# Substitutions in a minibinder for molybdopterin oxidoreductase

The target is molybdopterin oxidoreductase from Eubacteriales.

Target sequence: MEKQIICIQCPVGCSVTVKHDGQNIKGISGNKCSKGKFYVQSEFICSNRVLTSTVLCKTEKGILPLPVKTDGEIPLHLLRDAVTQLRKNTYTAPVKTGDKICSDILGTGIDVVATKDLL

Starting binder sequence: GKYIYSGNLRLDKKEKTLYIFIKKKIDKKEVIKIANKILKLIKKIIKKYPVKEVEIEAYSEENAEIIEEIFAEIVFKEGISLFGEYREKN

The predicted pose of the binder on its target:
């Protein structure tokens, strides 16, 4: 698996590729200097993000996209696994903004909530 | 895999992932404009290359939601996974 990270250690702003198997870095390329490599390793392991995504929701009008987000930040290296987990299910209307659609995603202690009403 | 650079858009052909980078602070009107421009490119790319995933790196929740809403129909119809990420501020 690969993740692109922009290095901010200098004005060049290298786009660095992280090859990984989820939690473990297997390789880093595209960096112009060793500071860029170290920065990207730290960002991949220690950085947190809010995940936003779209899942399938059954409504009386058919299956529609339901926007969702994590209710807090989760580790950057877990984002794809979280999306994969969320896409295993199809959800059912009605849904209101703020409704919890998944508890404790991937054991992070962070829930996933809807960001839109679907009837 | 190989990458195709198009400003805010890169394709990883091996991972079949489109990366979209809109990380600077811009207003809602400009985000919509950029997202619609990128959508035209996405439509061309998916006709030529297999794509399974679209990942958006955004400045804020509002930007991520706007971009994802604009992309939702085409990505959803193609069975493409769509997700974004952003950092909470302060």
């Amino acid at each position: 698996m690969e993740k692109q990270i922009i290095c901010i250690q200098c004005p060049v702003g290298c786009s660095v590729t992280v090859k990984h198997d989820g939690q473990n870095i297997k390789g880093i390329s595209g960096n112009k200097c060793s500071k860029g490599k170290f920065y990207v390793q730290s960002e991949f392991i220690c950085s947190n993000r809010v995940l936003t995504s779209t899942v399938l929701c059954k409504t009386e009008k058919g299956i529609l996209p339901l926007p969702v987000k994590t209710d807090g930040e989760i580790p950057l290296h877990l984002l794809r696994d979280a999306v994969t987990q969320l896409r295993k299910n199809t959800y059912t209307a009605p849904v209101k903004t703020g409704d919890k659609i998944c508890s404790d995603i991937l054991g992070t202690g962070i829930d996933v909530v809807a960001t839109k009403d679907l009837l | 895999g190989k990458y195709i650079y198009s400003g805010n858009l890169r394709l990883d052909k091996k991972e079949k992932t489109l990366y979209i980078f809109i990380k600077k602070k811009i207003d809602k009107k400009e985000v919509i404009k950029i997202a619609n421009k990128i959508l035209k490119l996405i439509k061309k790319i998916i006709k030529k290359y297999p794509v399974k995933e679209v990942e958006i790196e955004a400045y804020s929740e509002e930007n991520a939601e706007i971009i994802e809403e604009i992309f939702a129909e085409i990505v959803f119809k193609e069975g493409i996974s769509l997700f974004g990420e952003y950092r909470e501020k302060n």

All structures and binding outcomes here are computed predictions, not measurements.

## R87->E

Binder loop residue R87 forms a salt bridge with target E43 but lies against the like-charged target R49. Should R87->E be expected to bind worse than the reference, at this point the starting design?

No, it is predicted to bind about as well, and the reference stays. E87 pairs with target R49, apparently trading one salt bridge for another.

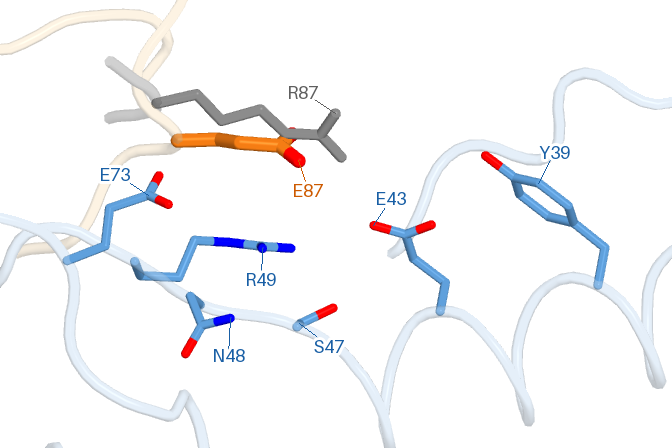
R87->E, with the old side chain gray, the new one orange, and target residues, including E43 and R49, blue. The close-ups each come from a single predicted structure, whose polar contacts are dashed; a bond that most other predictions lack is treated as absent in the text.

## E15->D + G84->N

Binder loop residue E15 touches target M1, while binder G84, in strand 4, hydrogen-bonds backbone to backbone with target T52. Does E15->D + G84->N enhance predicted affinity?

No, predicted affinity is diminished, and the mutant is dropped. D15 only grazes target M1 and E2, while N84 keeps the backbone pairing. The larger residue may crowd the strand, but either substitution could be responsible.

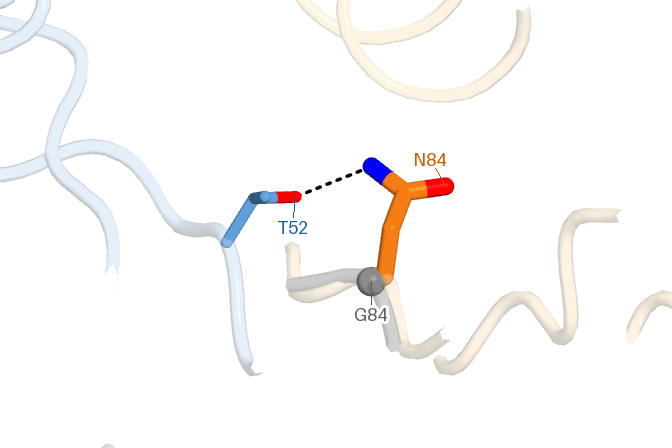
G84->N beside target T52.

## Y5->F

Binder Y5 sits in a loop with no lasting target contact. Can Y5->F out-bind the reference in the model?

No, it ties and is not kept. F5 also stays clear of the target, so the lost hydroxyl probably has no role at the interface.

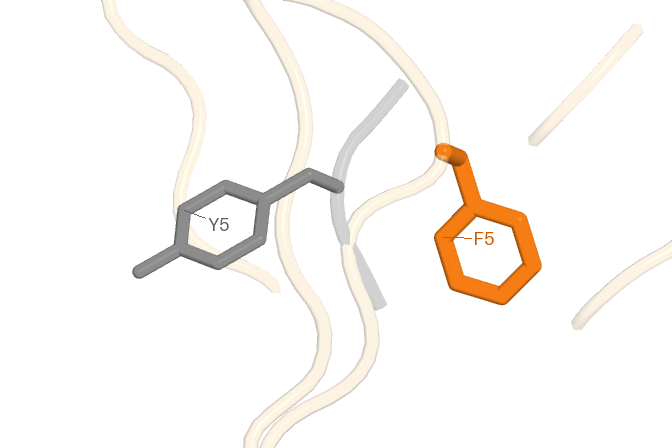
Y5->F, with the old binder overlaid on the new pose and no target residue near enough to draw.

## A72->G + E88->D

Binder A72, in helix 2, brushes target P65. Binder loop residue E88 touches target V50 and E73, its backbone hydrogen-bonding to the latter. Is A72->G + E88->D tolerated without loss of predicted affinity?

No, predicted affinity falls, and the reference stays. D88 preserves those contacts, but G72 loses touch with target P65. Glycine also tends to destabilize helices, making it the likelier cause, though this pair does not isolate it.

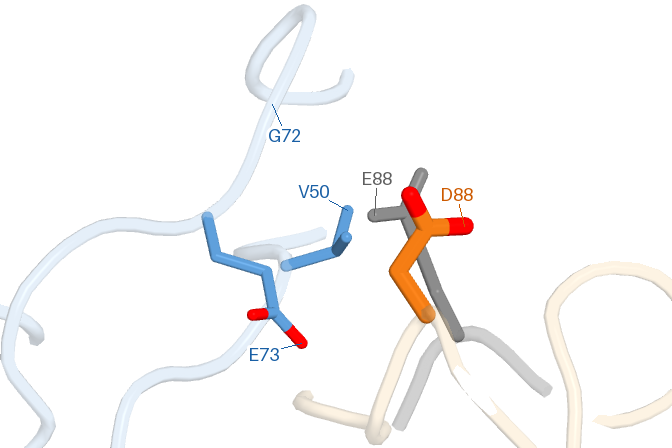
E88->D near target V50, G72 and E73.

## K23->E + R87->Y

In the binder's loops, K23 has no stable target contact, while R87 pairs with target E43 and rests against target R49. Should K23->E + R87->Y be expected to weaken binding?

Yes, it is predicted to bind worse and is discarded. Y87 hydrogen-bonds to target R49, and binder E85 loses its salt bridges to target K3 and R49. A disturbed charge network may be the cost, and either substitution could contribute.

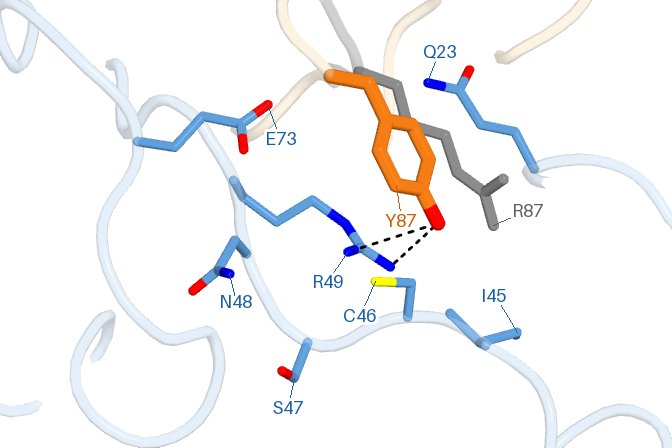
R87->Y near target S47, N48, R49 and E73.

## E68->I + F76->M

In binder helix 2, E68 touches and hydrogen-bonds to target T52, and F76 lies against target L64 and P65. Does E68->I + F76->M show higher computed affinity than the reference?

Yes, computed affinity is enhanced, and this mutant becomes the reference. I68 meets target T52 without the hydrogen bond, while M76 reaches target L56 and I63 as well as L64 and P65. Flexible methionine may fit this hydrophobic patch better, and isoleucine may avoid burying a charge, but their effects cannot be separated.

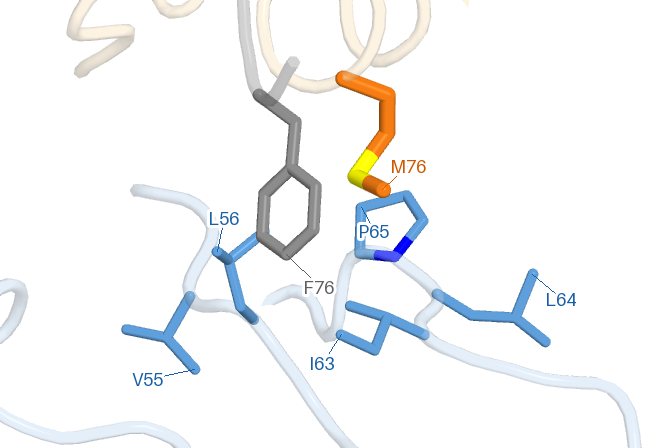
F76->M against target L56, I63, L64 and P65.

## E85->K

Binder E85, in strand 4, forms a salt bridge with target R49 and touches target L79. Can E85->K beat the reference in predicted binding?

No, it falls short and is set aside. K85 lies along target R49, L76 and L79, while binder E57 takes up a salt bridge with R49. A positive charge beside that arginine may carry a cost, which the replacement bridge could offset.

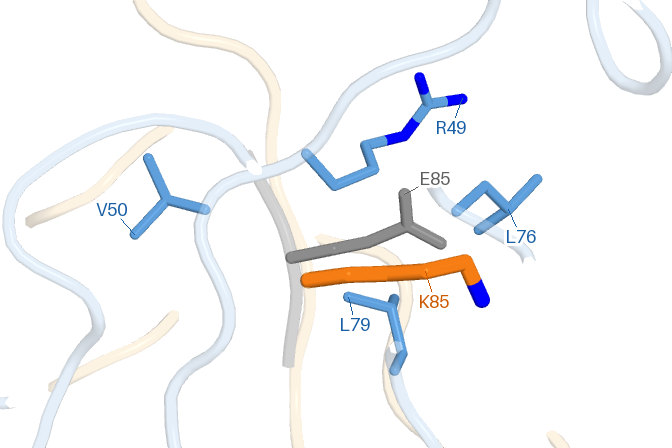
E85->K near target R49, V50, L76 and L79.

## E85->Q

The reference still pairs binder E85 with target R49. Is the neutral substitution E85->Q tolerated without loss of modelled affinity?

Yes, modelled affinity is essentially unchanged, and the reference stays. Q85 hydrogen-bonds to target R49 and still touches target L79, suggesting that a polar side chain can serve here without a negative charge.

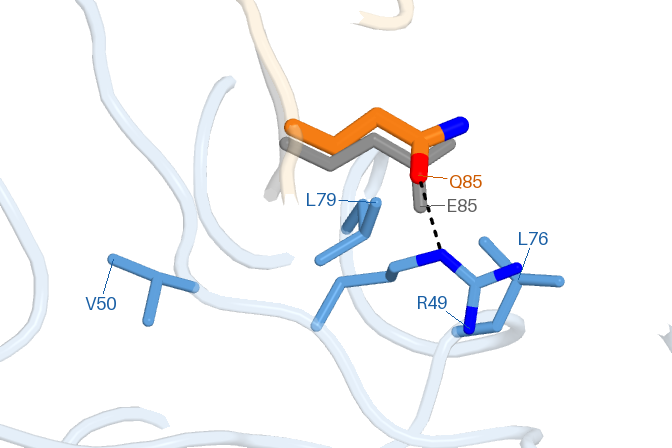
E85->Q near target R49, V50, L76 and L79.

## E69->D + G84->R

Binder E69, in helix 2, forms a salt bridge with target K116, and binder G84 pairs with the backbone of target T52. Should E69->D + G84->R be expected to bind worse than the reference?

Yes, the prediction is far worse, and the mutant is dropped. The binder cannot be placed reliably, so no new contacts can be read. Arginine may be too bulky where the strands meet, although shortening residue 69 could also matter.

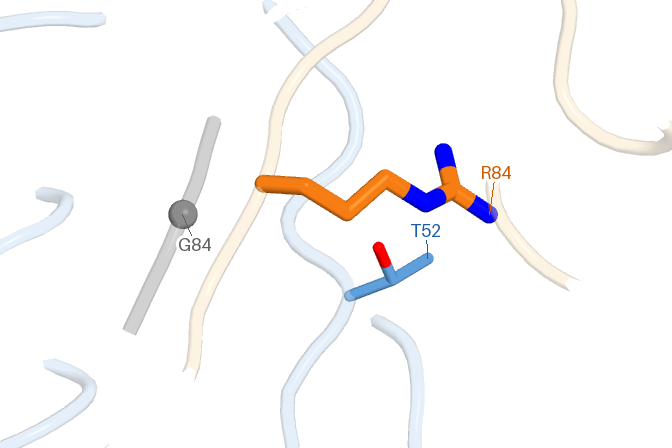
G84->R beside target T52.

## F83->L

Binder F83, in strand 4, sits against target L51, S53, R80 and V83. Does F83->L raise predicted affinity?

Yes, it does, and this mutant becomes the reference. L83 keeps target L51, R80 and V83, and exchanges the polar S53 for the hydrophobic L79. The smaller, branched side chain probably fits better between the target's strand and helix.

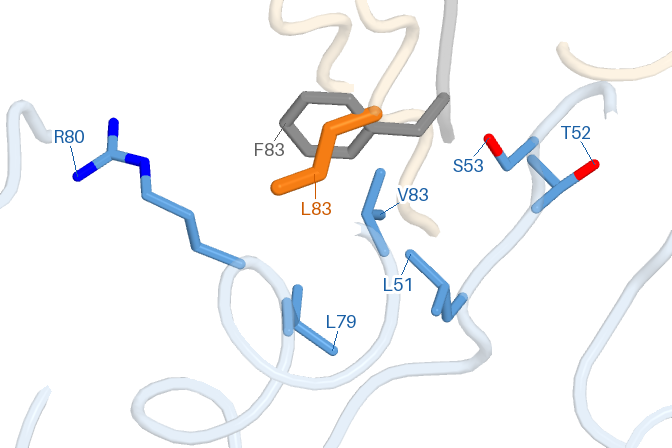
F83->L among target L51, S53, L79, R80 and V83.

## E88->K

Binder E88 touches target V50 and lies close to the like-charged target E73. Can E88->K out-bind the reference in the prediction?

No, the two are level, and E88 stays. K88 removes the repulsion and keeps the backbone hydrogen bond to target E73, but leaves target V50. These effects may cancel, or the side chain may matter little.

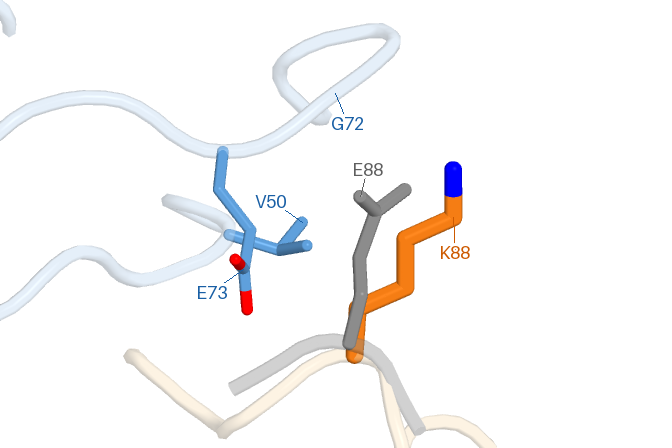
E88->K near target V50, G72 and E73.

## G1->S + A64->S

The binder's terminal G1 has no persistent target contact, and its A64, in helix 2, just reaches target T52. Does G1->S + A64->S preserve computed affinity?

Yes, it is about unchanged, and neither substitution is kept. S1 remains uninvolved, while S64 and the backbone of binder G84 gain hydrogen bonds to target T52. These may do little more than replace bonds to water.

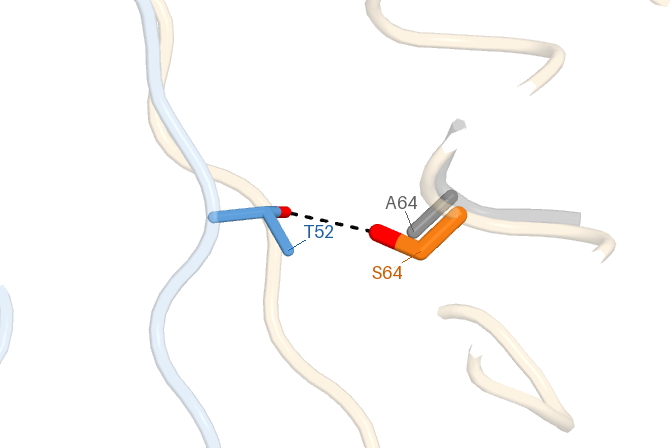
A64->S beside target T52.

## R87->Q

Binder R87 still sits between the attraction of target E43 and the repulsion of target R49. Should R87->Q be expected to bind less well?

No, predicted binding is about the same, and the reference stands. Q87 rests against target R49 with neither charge interaction, which suggests that the two roughly balance.

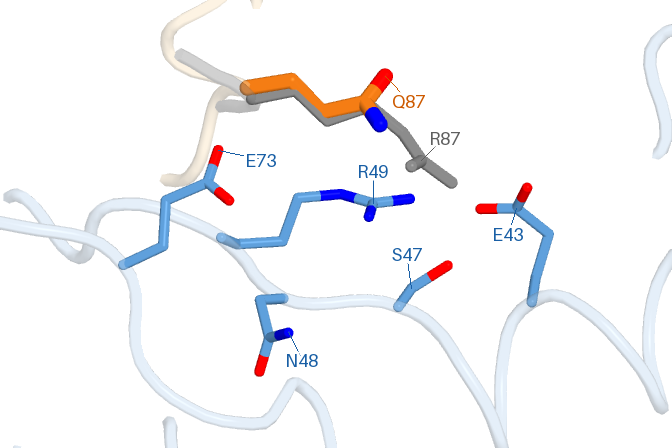
R87->Q near target E43, S47, N48 and R49.

## S81->T

Binder S81, in strand 4, touches the target's own R87. Does S81->T enhance modelled affinity?

No, it is comparable, and S81 stays. T81 keeps the contact and adds a hydrogen bond to target R87. With a flexible arginine as its partner, such a bond may be worth little.

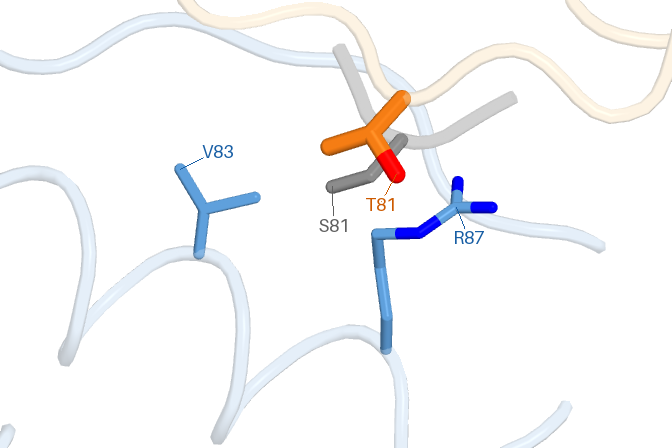
S81->T near target V83 and R87.

## E85->K with L83 in place

In the reference that now carries L83, binder E85 forms salt bridges with target K3 and R49 and touches target L79. Can E85->K out-bind this reference in the model?

No, it ties and is not adopted. K85 again meets target R49, L76 and L79, and binder E57 again pairs with R49. The contacts do not explain why the earlier predicted loss disappears.

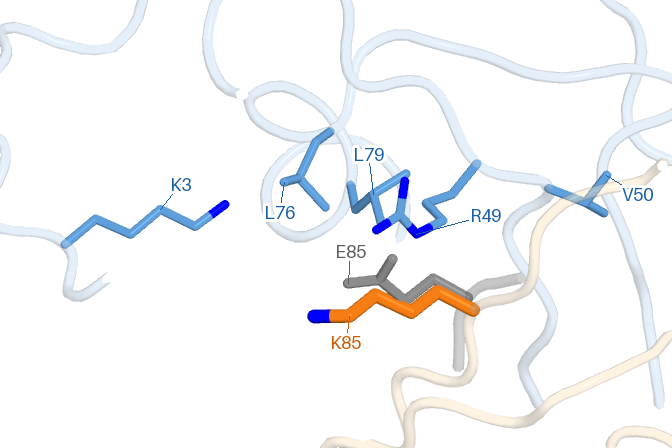
E85->K near target K3, R49, L76 and L79.

## F21->M + E57->D

Binder F21, in strand 2, touches target I6, and binder E57, in strand 3, lies near the like-charged target E43. Is F21->M + E57->D tolerated without loss of predicted affinity?

Yes, predicted affinity holds level, and the reference stays. M21 reaches target Q4, I6 and S15, while D57 skims I6. Binder R10 also gains hydrogen bonds to target Q4 and T17. Extra contact with this part of the target apparently adds little.

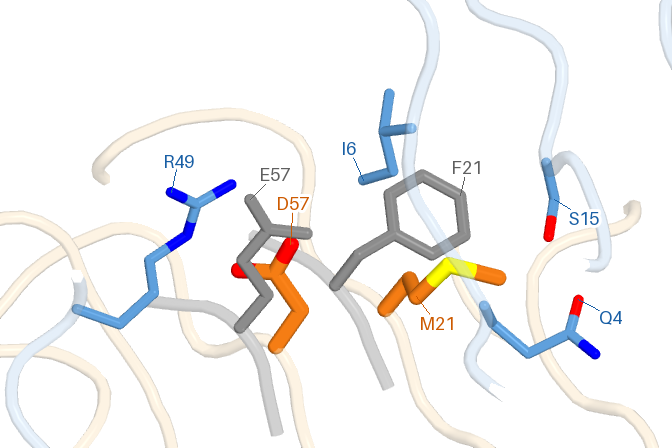
F21->M + E57->D near target Q4, I6, S15 and R49.

## E69->Q + Y86->M

Binder E69 pairs with target K116. Binder Y86, in strand 4, hydrogen-bonds backbone to backbone with target V50 and covers target V50 and T52. Should E69->Q + Y86->M be expected to weaken binding?

Yes, it is predicted to bind far worse and is discarded. Q69 touches target P67 instead of K116. M86 loses the backbone bond and scarcely reaches target R49 and V50, and binder E88 also leaves V50. Loosened strand pairing is a plausible cause, though neither substitution is tested alone.

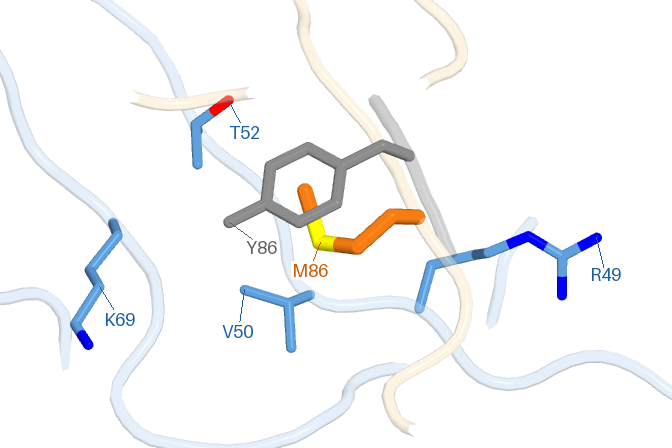
Y86->M near target R49, V50, T52 and K69.

## E55->Y

Binder E55, in strand 3, forms salt bridges with target K3 and R80. Does E55->Y show greater predicted affinity than the reference?

Yes, predicted affinity rises, and this mutant becomes the reference. Y55 lies against target R80, which also gains a hydrogen bond from binder Y19 and packing from binder E53. An aromatic ring suits arginine's long, flat-tipped side chain, and this cluster apparently outweighs the lost salt bridges, including that between binder E69 and target K116.

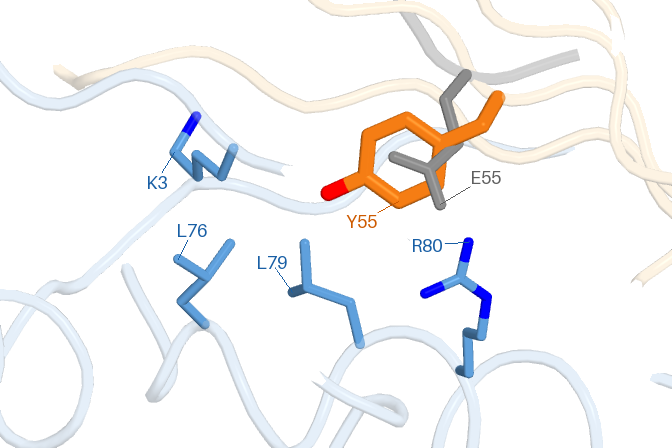
E55->Y near target K3, L76, L79 and R80.

## E88->D

Binder E88 touches target V50 and hydrogen-bonds through its backbone to target E73. Can E88->D alone surpass the reference in computed binding?

No, it ties, and E88 stays. D88 loses target V50 but holds the backbone bond. This points to A72->G as the source of the earlier pair's predicted loss, although the reference has since changed.

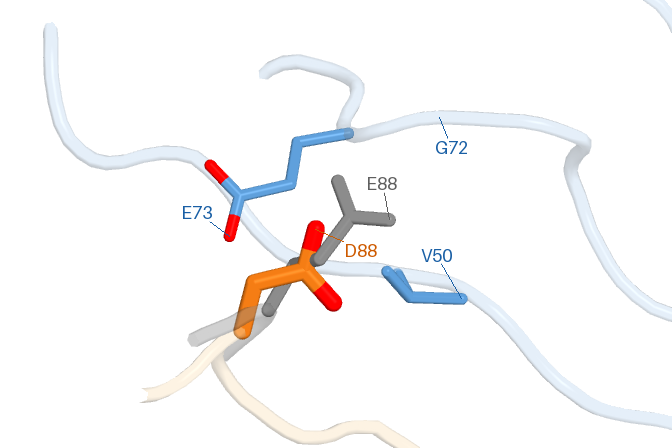
E88->D near target V50, G72 and E73.

## The final design and what the target favors

The best design carries E55->Y + E68->I + F76->M + F83->L. It is predicted to bind far better than the start, with a confidently modelled interface.

Final binder sequence: GKYIYSGNLRLDKKEKTLYIFIKKKIDKKEVIKIANKILKLIKKIIKKYPVKEVYIEAYSEENAEIIIEIFAEIVMKEGISLLGEYREKN

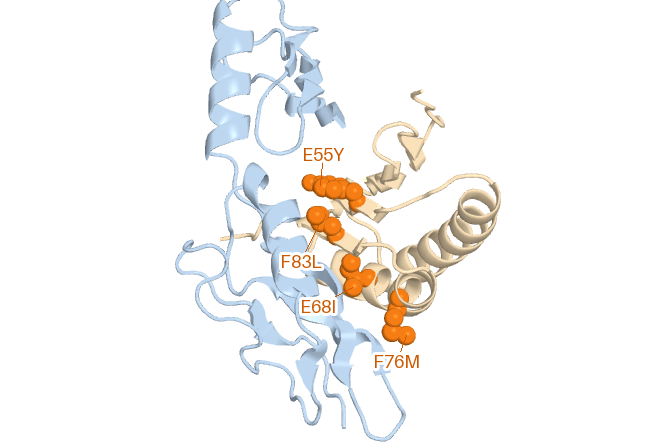
The final complex, with the target pale blue, the binder pale orange, and side chains that differ from the start as orange spheres.

The predictions favor a binder whose strand 4 pairs with the target's strand, with binder G84 facing target T52 and binder Y86 facing target V50. Around this pairing they favor well-fitted packing: leucine at binder position 83 against target L51, L79 and V83, and tyrosine at binder position 55 against target R80. In binder helix 2, the nonpolar I68 and M76 are favored as a pair, the first meeting target T52 and the second the patch formed by target L56, I63, L64 and P65.

Changing the charge at binder position 85, 87 or 88 brings no predicted gain, nor do new hydrogen bonds from positions 64 and 81. Glutamate or glutamine is safer than lysine at 85. On the evidence of paired substitutions only, the predictions argue against larger residues at binder position 84, loss of the tyrosine at 86, glycine at 72, and K23->E + R87->Y.